The target is an endonuclease domain-containing protein from Caulobacteraceae, possibly a single domain of a longer chain.

Target sequence: MPEVLVWQALRGGRLVGRRFRRQHPVGPYILDFYCDELQLAVEIDGHSHDHPDRIAHDQRRTGWLNRQGVQMIRLAARDVLADMDGALGIIRRTVGR

The site spans the target's strand residues Q39, L40 and Q71 to I73, helical residues around E37, N66 and T94, and loops bearing R18 and R97. The binder is a nanobody, numbered sequentially along its chain.

Starting binder: EVQLVESGGGLVQAGGSLRLSCAASGSIGEILQSRWYRQAPGKQRELVASILGSGYTNYVDSVKGRFTISRDNAENTLYLQMNSLKPEDTAVYYCWDRQRDDGTKKYWGQGTQVTVSS

Modelled complex:
Amino acid sequence: MPEVLVWQALRGGRLVGRRFRRQHPVGPYILDFYCDELQLAVEIDGHSHDHPDRIAHDQRRTGWLNRQGVQMIRLAARDVLADMDGALGIIRRTVGR
Amino acid sequence: EVQLVESGGGLVQAGGSLRLSCAASGSIGEILQSRWYRQAPGKQRELVASILGSGYTNYVDSVKGRFTISRDNAENTLYLQMNSLKPEDTAVYYCWDRQRDDGTKKYWGQGTQVTVSS
């Protein structure tokens, strides 16, 4: 649900004038939204309580992506639902548009 | 056409600091992202830090808290402030730009040597 809302804002360059793709693969990982020009990922995180094993996997994933030059914005699903403009504002400030 | 020239490298004692500069010249377009890479002898070139045109920064774990990437858009100059240097930081450091002008283009600098003595 929040992923759909963010996509409607991003698609067609509407929010920031940049092309994002959904469910974009980078190496062994799939990113929710990815802008190739900036190597910028936007991820919607729906988990409020993570098991230690999931945290370790996320750290390895983030580290690998960072070494490839991929920068990542994580947006909590609850924050998207509660304040869409604020969540989109984070994206706009990161891109500078 | 864009040219990137690094400067500020040199020999420094462990624990010391250096500031690298990368001056861009030519037909500079919209800066999408800039990076510092480094390459130690016999090793692959590796990413150190990146900065988006907006100023949003990212670092690899081995340099977090010690290195700071920044950009002066008025001078078209990228910087890498390197503090608490370790012998493991010894490498040739390269700057890299990705710009949008007529299409998206990537540019590399020639590199500057950083040597950290124990």
């Amino acid at each position: 649900m929040p992923e759909v809302l963010v996509w409607q804002a991003l698609r067609g360059g509407r929010l920031v004038g940049r092309r994002f793709r959904r469910q974009h693969p980078v190496g062994p990982y799939i990113l929710d939204f990815y802008c190739d020009e900036l190597q910028l990922a936007v991820e919607i995180d729906g988990h409020s309580h993570d098991h230690p094993d999931r945290i370790a996997h996320d750290q390895r994933r983030t580290g690998w992506l960072n070494r490839q030059g991929v920068q990542m914005i994580r947006l909590a699903a609850r924050d998207v639902l509660a304040d869409m403009d604020g969540a989109l504002g984070i994206i706009r400030r990161t891109v500078g548009r | 056409e864009v040219q990137l020239v690094e400067s500020g490298g040199g020999l420094v004692q462990a624990g010391g600091s250096l500031r690298l500069s990368c001056a861009a010249s030519g037909s500079i377009g919209e800066i999408l992202q800039s990076r510092w890479y480094r390459q130690a002898p016999g090793k692959q070139r590796e990413l150190v830090a990146s900065i988006l045109g907006s100023g949003y920064t990212n670092y690899v774990d081995s340099v977090k808290g010690r290195f700071t990437i920044s950009r002066d858009n008025a001078e078209n100059t990228l910087y890498l402030q390197m503090n608490s240097l370790k012998p493991e930081d010894t490498a040739v450091y390269y700057c890299w730009d990705r710009q949008r002008d007529d299409g998206t283009k990537k540019y590399w600098g020639q590199g500057t040597q950083v040597t950290v003595s124990s």

All structures and effects on binding are computed, not measured, and may be mistaken. Each design changes the parent, the best binder so far.

## Design 1

What does N58H do in the binder's CDR2?

Prediction: Affinity falls. N58 hydrogen-bonds to the target's N66 and rests against its Q71. Histidine's larger ring may fit poorly between them, though the variant cannot be placed reliably.

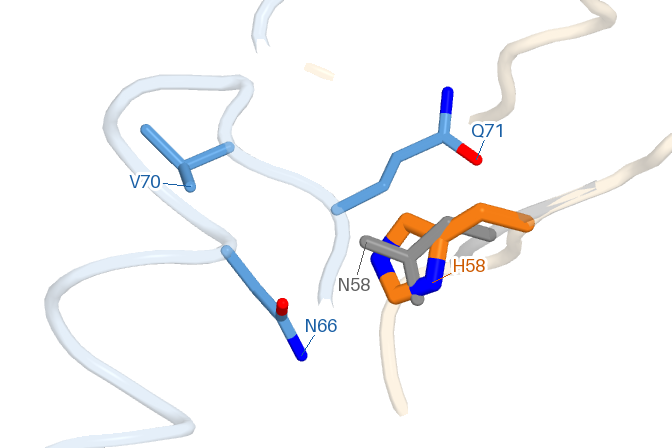
N58H near the target's N66 and Q71, with the old side chain gray, the new one orange and target residues blue. Each close-up shows one of several predicted models, with close polar atoms joined by dashes; the text goes by what most predictions agree on, which may be fewer bonds.

## Design 2

How does the CDR2 pair S54T/Y56W fare?

Prediction: The pair lowers predicted affinity. S54 hydrogen-bonds to the backbone of the target's T94, and Y56 lies against the target's Q71 and T94. Both replacements add bulk, but the pose is uncertain and neither can be singled out.

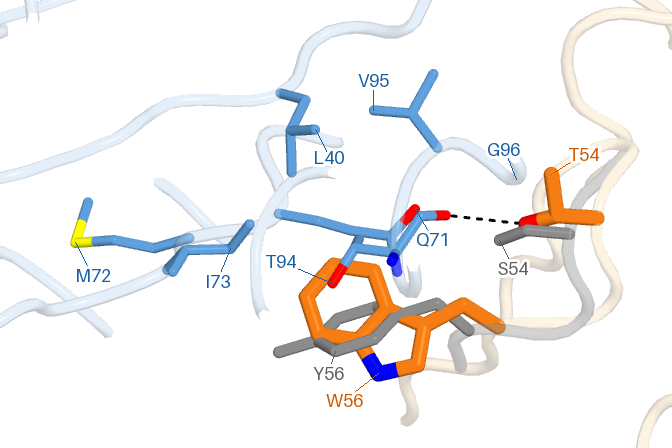
S54T/Y56W beside the target's Q71, I73 and T94.

## Design 3

What happens with N58H/R100L, spanning CDR2 and CDR3?

Prediction: Affinity falls sharply, with no dependable pose. R100 forms a salt bridge with the target's E37, which leucine cannot do. The drop exceeds that for N58H alone, suggesting that this charge matters.

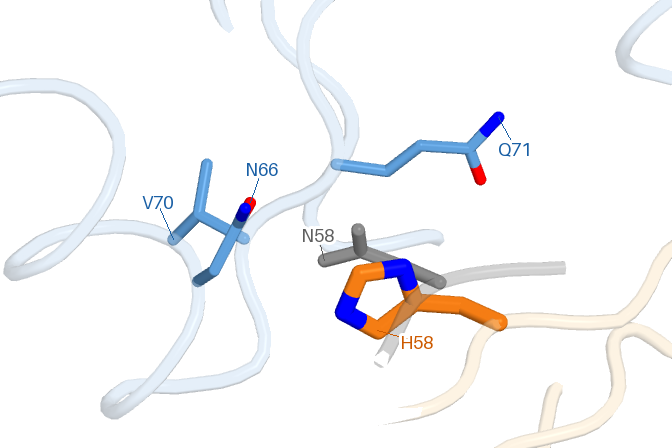
N58H beside the target's N66, V70 and Q71.

## Design 4

Which way does N58R/Y59T move the binder?

Prediction: Predicted affinity falls. N58 bonds to the target's N66, which Y59 only grazes. A long arginine may be hard to accommodate here, but the paired changes and unresolved pose leave the cause open.

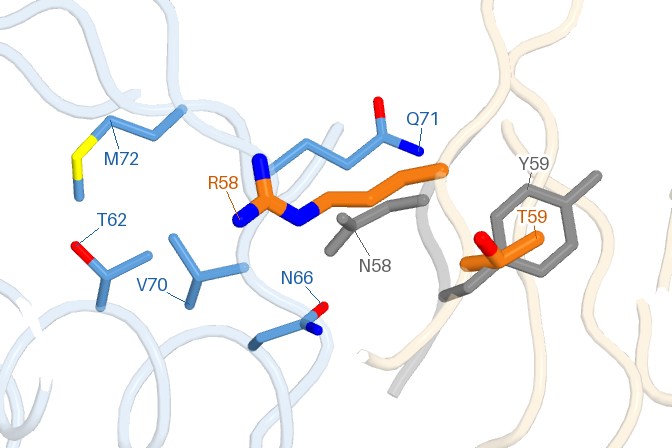
N58R/Y59T near the target's T62, N66 and Q71.

## Design 5

What does R100Y do by itself?

Prediction: It reduces predicted affinity. R100 sits near the target's like-charged R18 as well as pairing with its E37. A neutral tyrosine would remove both repulsion and attraction, and although its placement is unclear, the attraction seems to count for more.

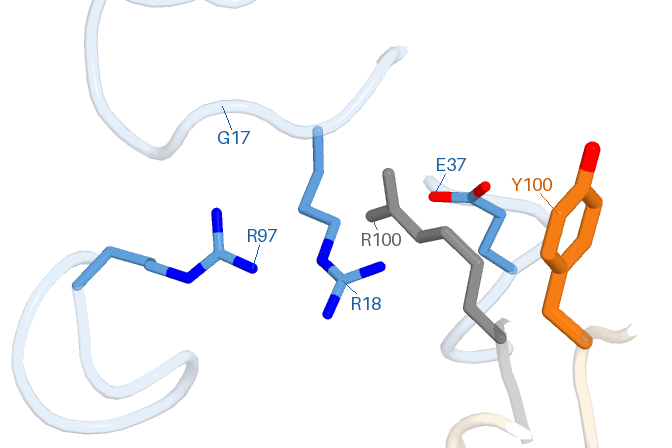
R100Y near the target's R18, E37 and R97.

## Design 6

How does L52D/R98Y compare with the parent?

Prediction: Affinity falls steeply, and no trustworthy pose emerges. L52 in CDR2 nestles against the target's L38 and Q71, where a charged aspartate could be costly to bury. R98 in CDR3 makes a salt bridge and a backbone hydrogen bond with the target's D36, and tyrosine lacks its charge. Either change could be responsible.

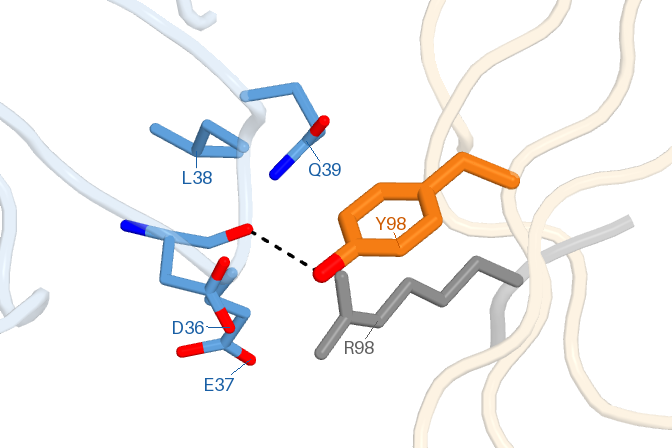
R98Y beside the target's D36, E37 and Q39.

## Design 7

What follows from Y56N?

Prediction: Predicted affinity rises, and this design becomes the parent. Y56 simply leaned on the target's Q71 and T94. N56 keeps the T94 contact and hydrogen-bonds to Q71 through both backbone and side chain, which plausibly explains the gain.

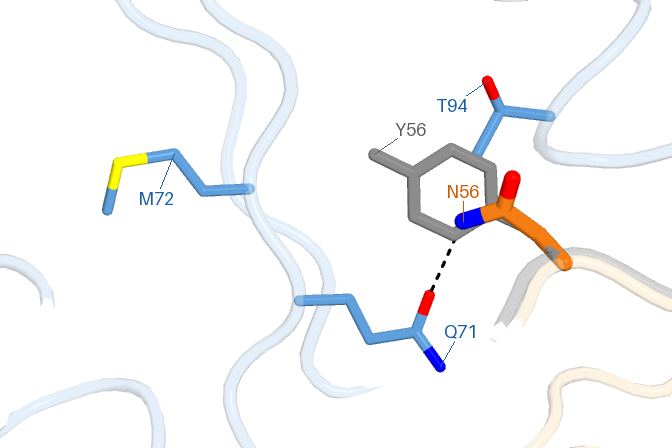
Y56N with the target's Q71, M72 and T94.

## Design 8

How does this parent respond to N58Y?

Prediction: There is a large fall in predicted affinity. The binder can no longer be positioned with assurance. Together with histidine, tyrosine suggests that rings are ill suited to the spot N58 occupies by the target's N66 and Q71.

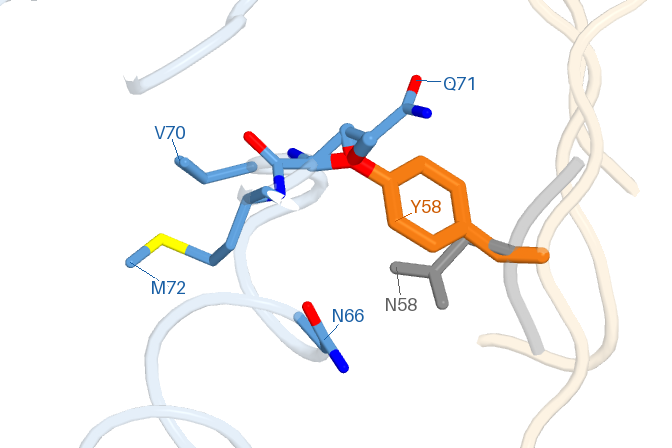
N58Y against the target's N66, V70 and Q71.

## Design 9

What is the effect of L32Q in CDR1?

Prediction: Affinity falls markedly. L32 sits against the target's E37 and L38. A polar amide is probably a poor substitute for that hydrophobic contact, although the new pose is too uncertain to show it.

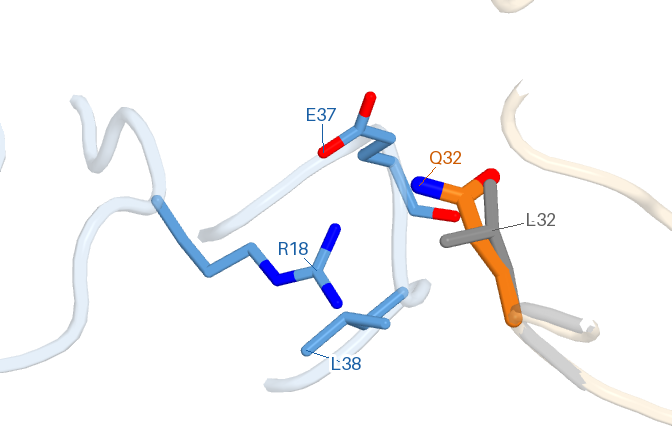
L32Q, overlaid on the parent's pose, near the target's R18, E37 and L38.

## Design 10

Where does N56Y/N58T lead?

Prediction: Predicted affinity rises greatly, making this the new parent. T58 touches the target's N66 and Q71, and hydrogen-bonds to Q71 where N58 bonded to N66. The restored Y56 keeps N56's backbone bond to Q71 and gives up its side-chain bond. It now spreads across the target's Q71, M72, I73 and T94 and bonds to the M72 backbone.

The binder's Q33 also switches its hydrogen bonding from the target's L38 backbone to the G69 backbone and Q71, while the binder's S50 now touches Q71 without bonding. Only N58T separates this design from the start, so the gain over the start belongs to threonine. Its compact side chain may let CDR2 settle closer along the target strand.

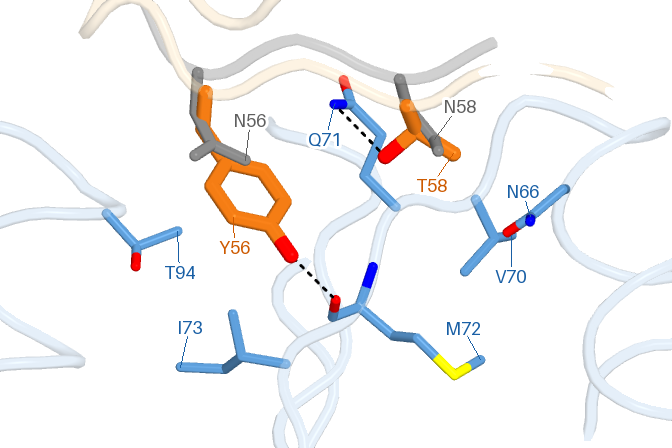
N56Y/N58T with the target's N66, Q71, M72, I73 and T94.

## Design 11

What comes of L32V/Y56V?

Prediction: The pair brings a steep fall in predicted affinity and an unreliable pose. Valine has less reach than L32 toward the target's E37 and L38, and cannot match Y56's coverage of the target's Q71 to I73. Either loss could contribute.

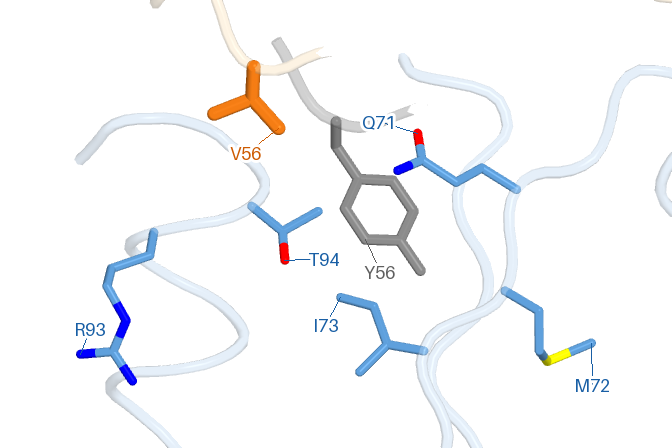
Y56V near the target's Q71, M72, I73 and T94.

## Design 12

How does L52I/Y56F perform?

Prediction: Affinity falls. I52 retains contact with the target's L38, L40 and Q71 but loses its T94. F56 keeps the ring contacts and adds the target's L40, yet the hydrogen bond to the M72 backbone disappears, presumably with the hydroxyl. The binder's Q33 also loses its bond to Q71. These losses may add up.

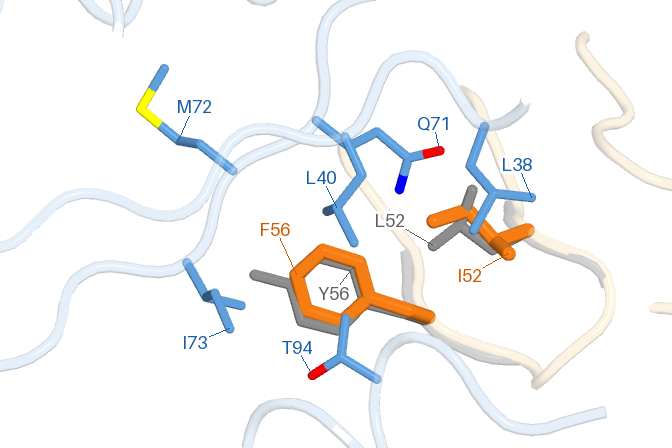
L52I/Y56F among the target's L38, L40, Q71, M72 and T94.

## Design 13

What does R35Q/S54E do across CDR1 and CDR2?

Prediction: Predicted affinity falls a long way, leaving the pose in doubt. The shorter glutamine may miss R35's hydrogen bond to the target's Q39. Glutamate, unlike S54, cannot donate a side-chain hydrogen bond to the target's T94 backbone. Their separate effects are unknown.

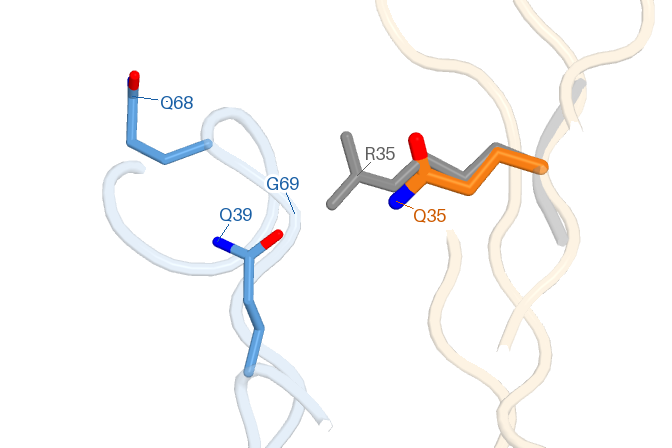
R35Q, overlaid on the parent's pose, near the target's Q39, Q68 and G69.

## Design 14

What is the outcome of L32K/S54T?

Prediction: It sharply lowers predicted affinity, and the binder's placement is unsettled. Lysine could pair with the target's E37, but puts a charge where L32 meets the target's L38. Threonine keeps S54's hydroxyl but may crowd the target's T94. Neither change is tested alone.

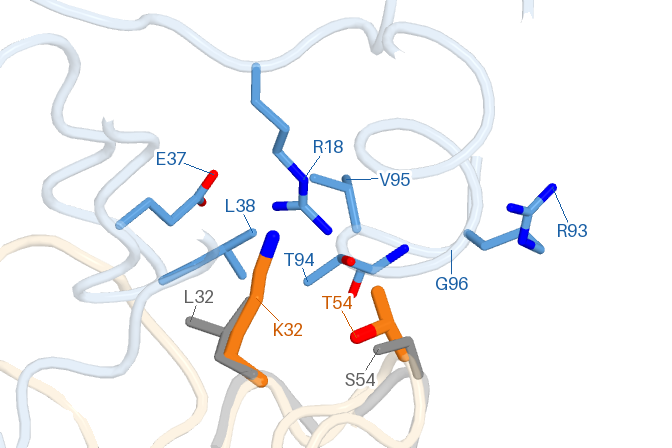
L32K/S54T, overlaid on the parent's pose, near the target's E37, L38 and T94.

## Design 15

What does I51S do in CDR2?

Prediction: Affinity stays about level, and the parent is kept. Both isoleucine and serine only brush the target's Q71, so little seems at stake. The binder's Q33 returns from the target's G69 and Q71 to its L38 with no evident cost.

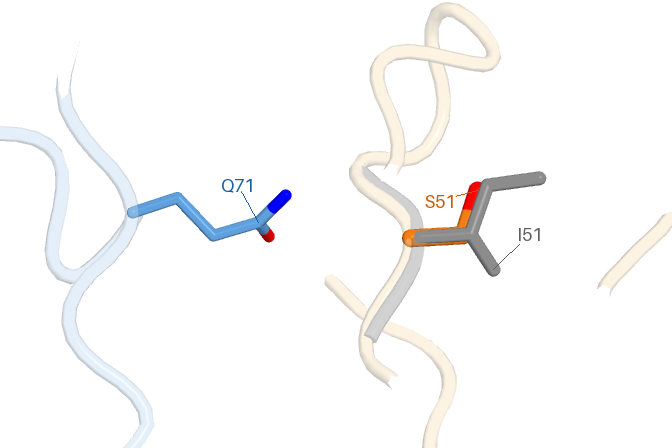
I51S near the target's Q71.

## Design 16

How does L52Y/Y56A turn out?

Prediction: A large fall in predicted affinity results, without a credible pose. Tyrosine may overfill L52's space among the target's L38, L40, Q71 and T94. Alanine, meanwhile, removes the Y56 ring and hydroxyl that engage the target strand.

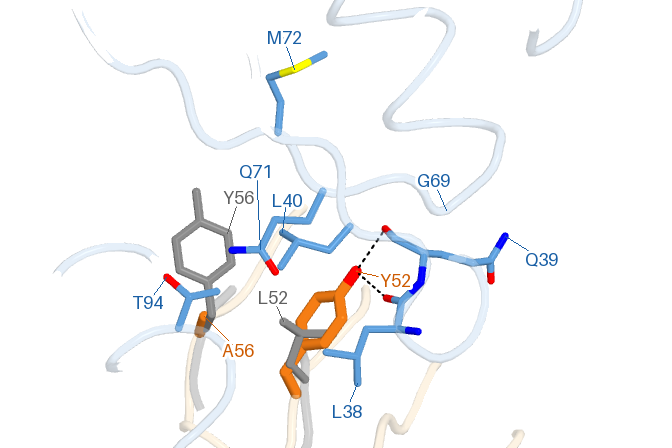
L52Y/Y56A near the target's L38, L40, Q71 and T94.

## Design 17

What happens with S50L/S54N?

Prediction: Predicted affinity falls heavily. S50 abuts the target's Q71, and S54 bonds to its T94 backbone. Both serines give way to larger residues, so crowding is plausible, but the pose is too doubtful to confirm it.

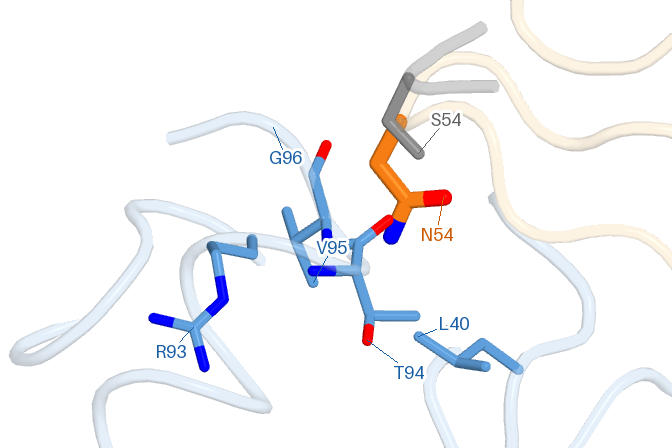
S54N, overlaid on the parent's pose, near the target's R93, T94 and V95.

## Design 18

What does T58F/R98L produce?

Prediction: Affinity falls sharply, and the binder shifts. F58 touches the target's L40 and Q71 but loses T58's N66 contact and Q71 hydrogen bond. In CDR1, E30 loses its salt bridge to the target's R18, and L32 leaves the target's L38. Position 98 makes only glancing contact before and after, so the ring at 58 is the likelier cause, though it is not isolated.

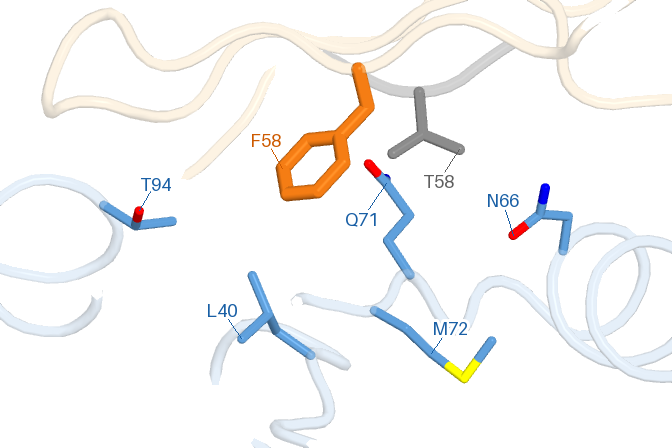
T58F with the target's L40, N66 and Q71.

## What the target wants

The best binder is design 10, which differs from the start only by N58T and has much higher predicted affinity and a confidently modelled interface.

Final binder: EVQLVESGGGLVQAGGSLRLSCAASGSIGEILQSRWYRQAPGKQRELVASILGSGYTTYVDSVKGRFTISRDNAENTLYLQMNSLKPEDTAVYYCWDRQRDDGTKKYWGQGTQVTVSS

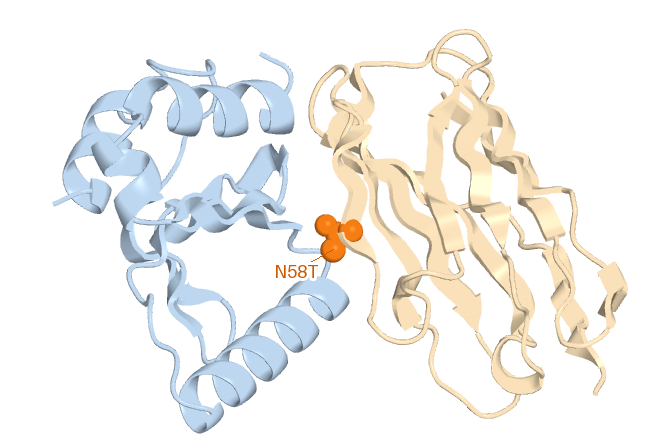
The final complex, with the target pale blue, the binder pale orange and the side chain changed from the start, T58, as orange spheres.

The predictions favor a CDR2 that fits closely around the target's Q71. Binder position 58 does best with small, polar threonine, and every design with a ring or arginine there loses ground. Tyrosine at 56 accompanies it, covering the target strand and bonding to its backbone, although asparagine does better while 58 is asparagine.

The predictions also favor hydrophobic leucine at binder position 32, against the target's L38, and a positive R100 facing the target's E37. Evidence for keeping the binder's L52, small S50 and S54, and hydrogen-bonding R35 is weaker, coming only from paired changes. The binder's E30 pairs with the target's R18 and R97 but is never varied, while position 51 tolerates serine. Avoid extra bulk at 58, polar residues at 32 and loss of the charge at 100, and be wary of enlarging 50, 52 or 54.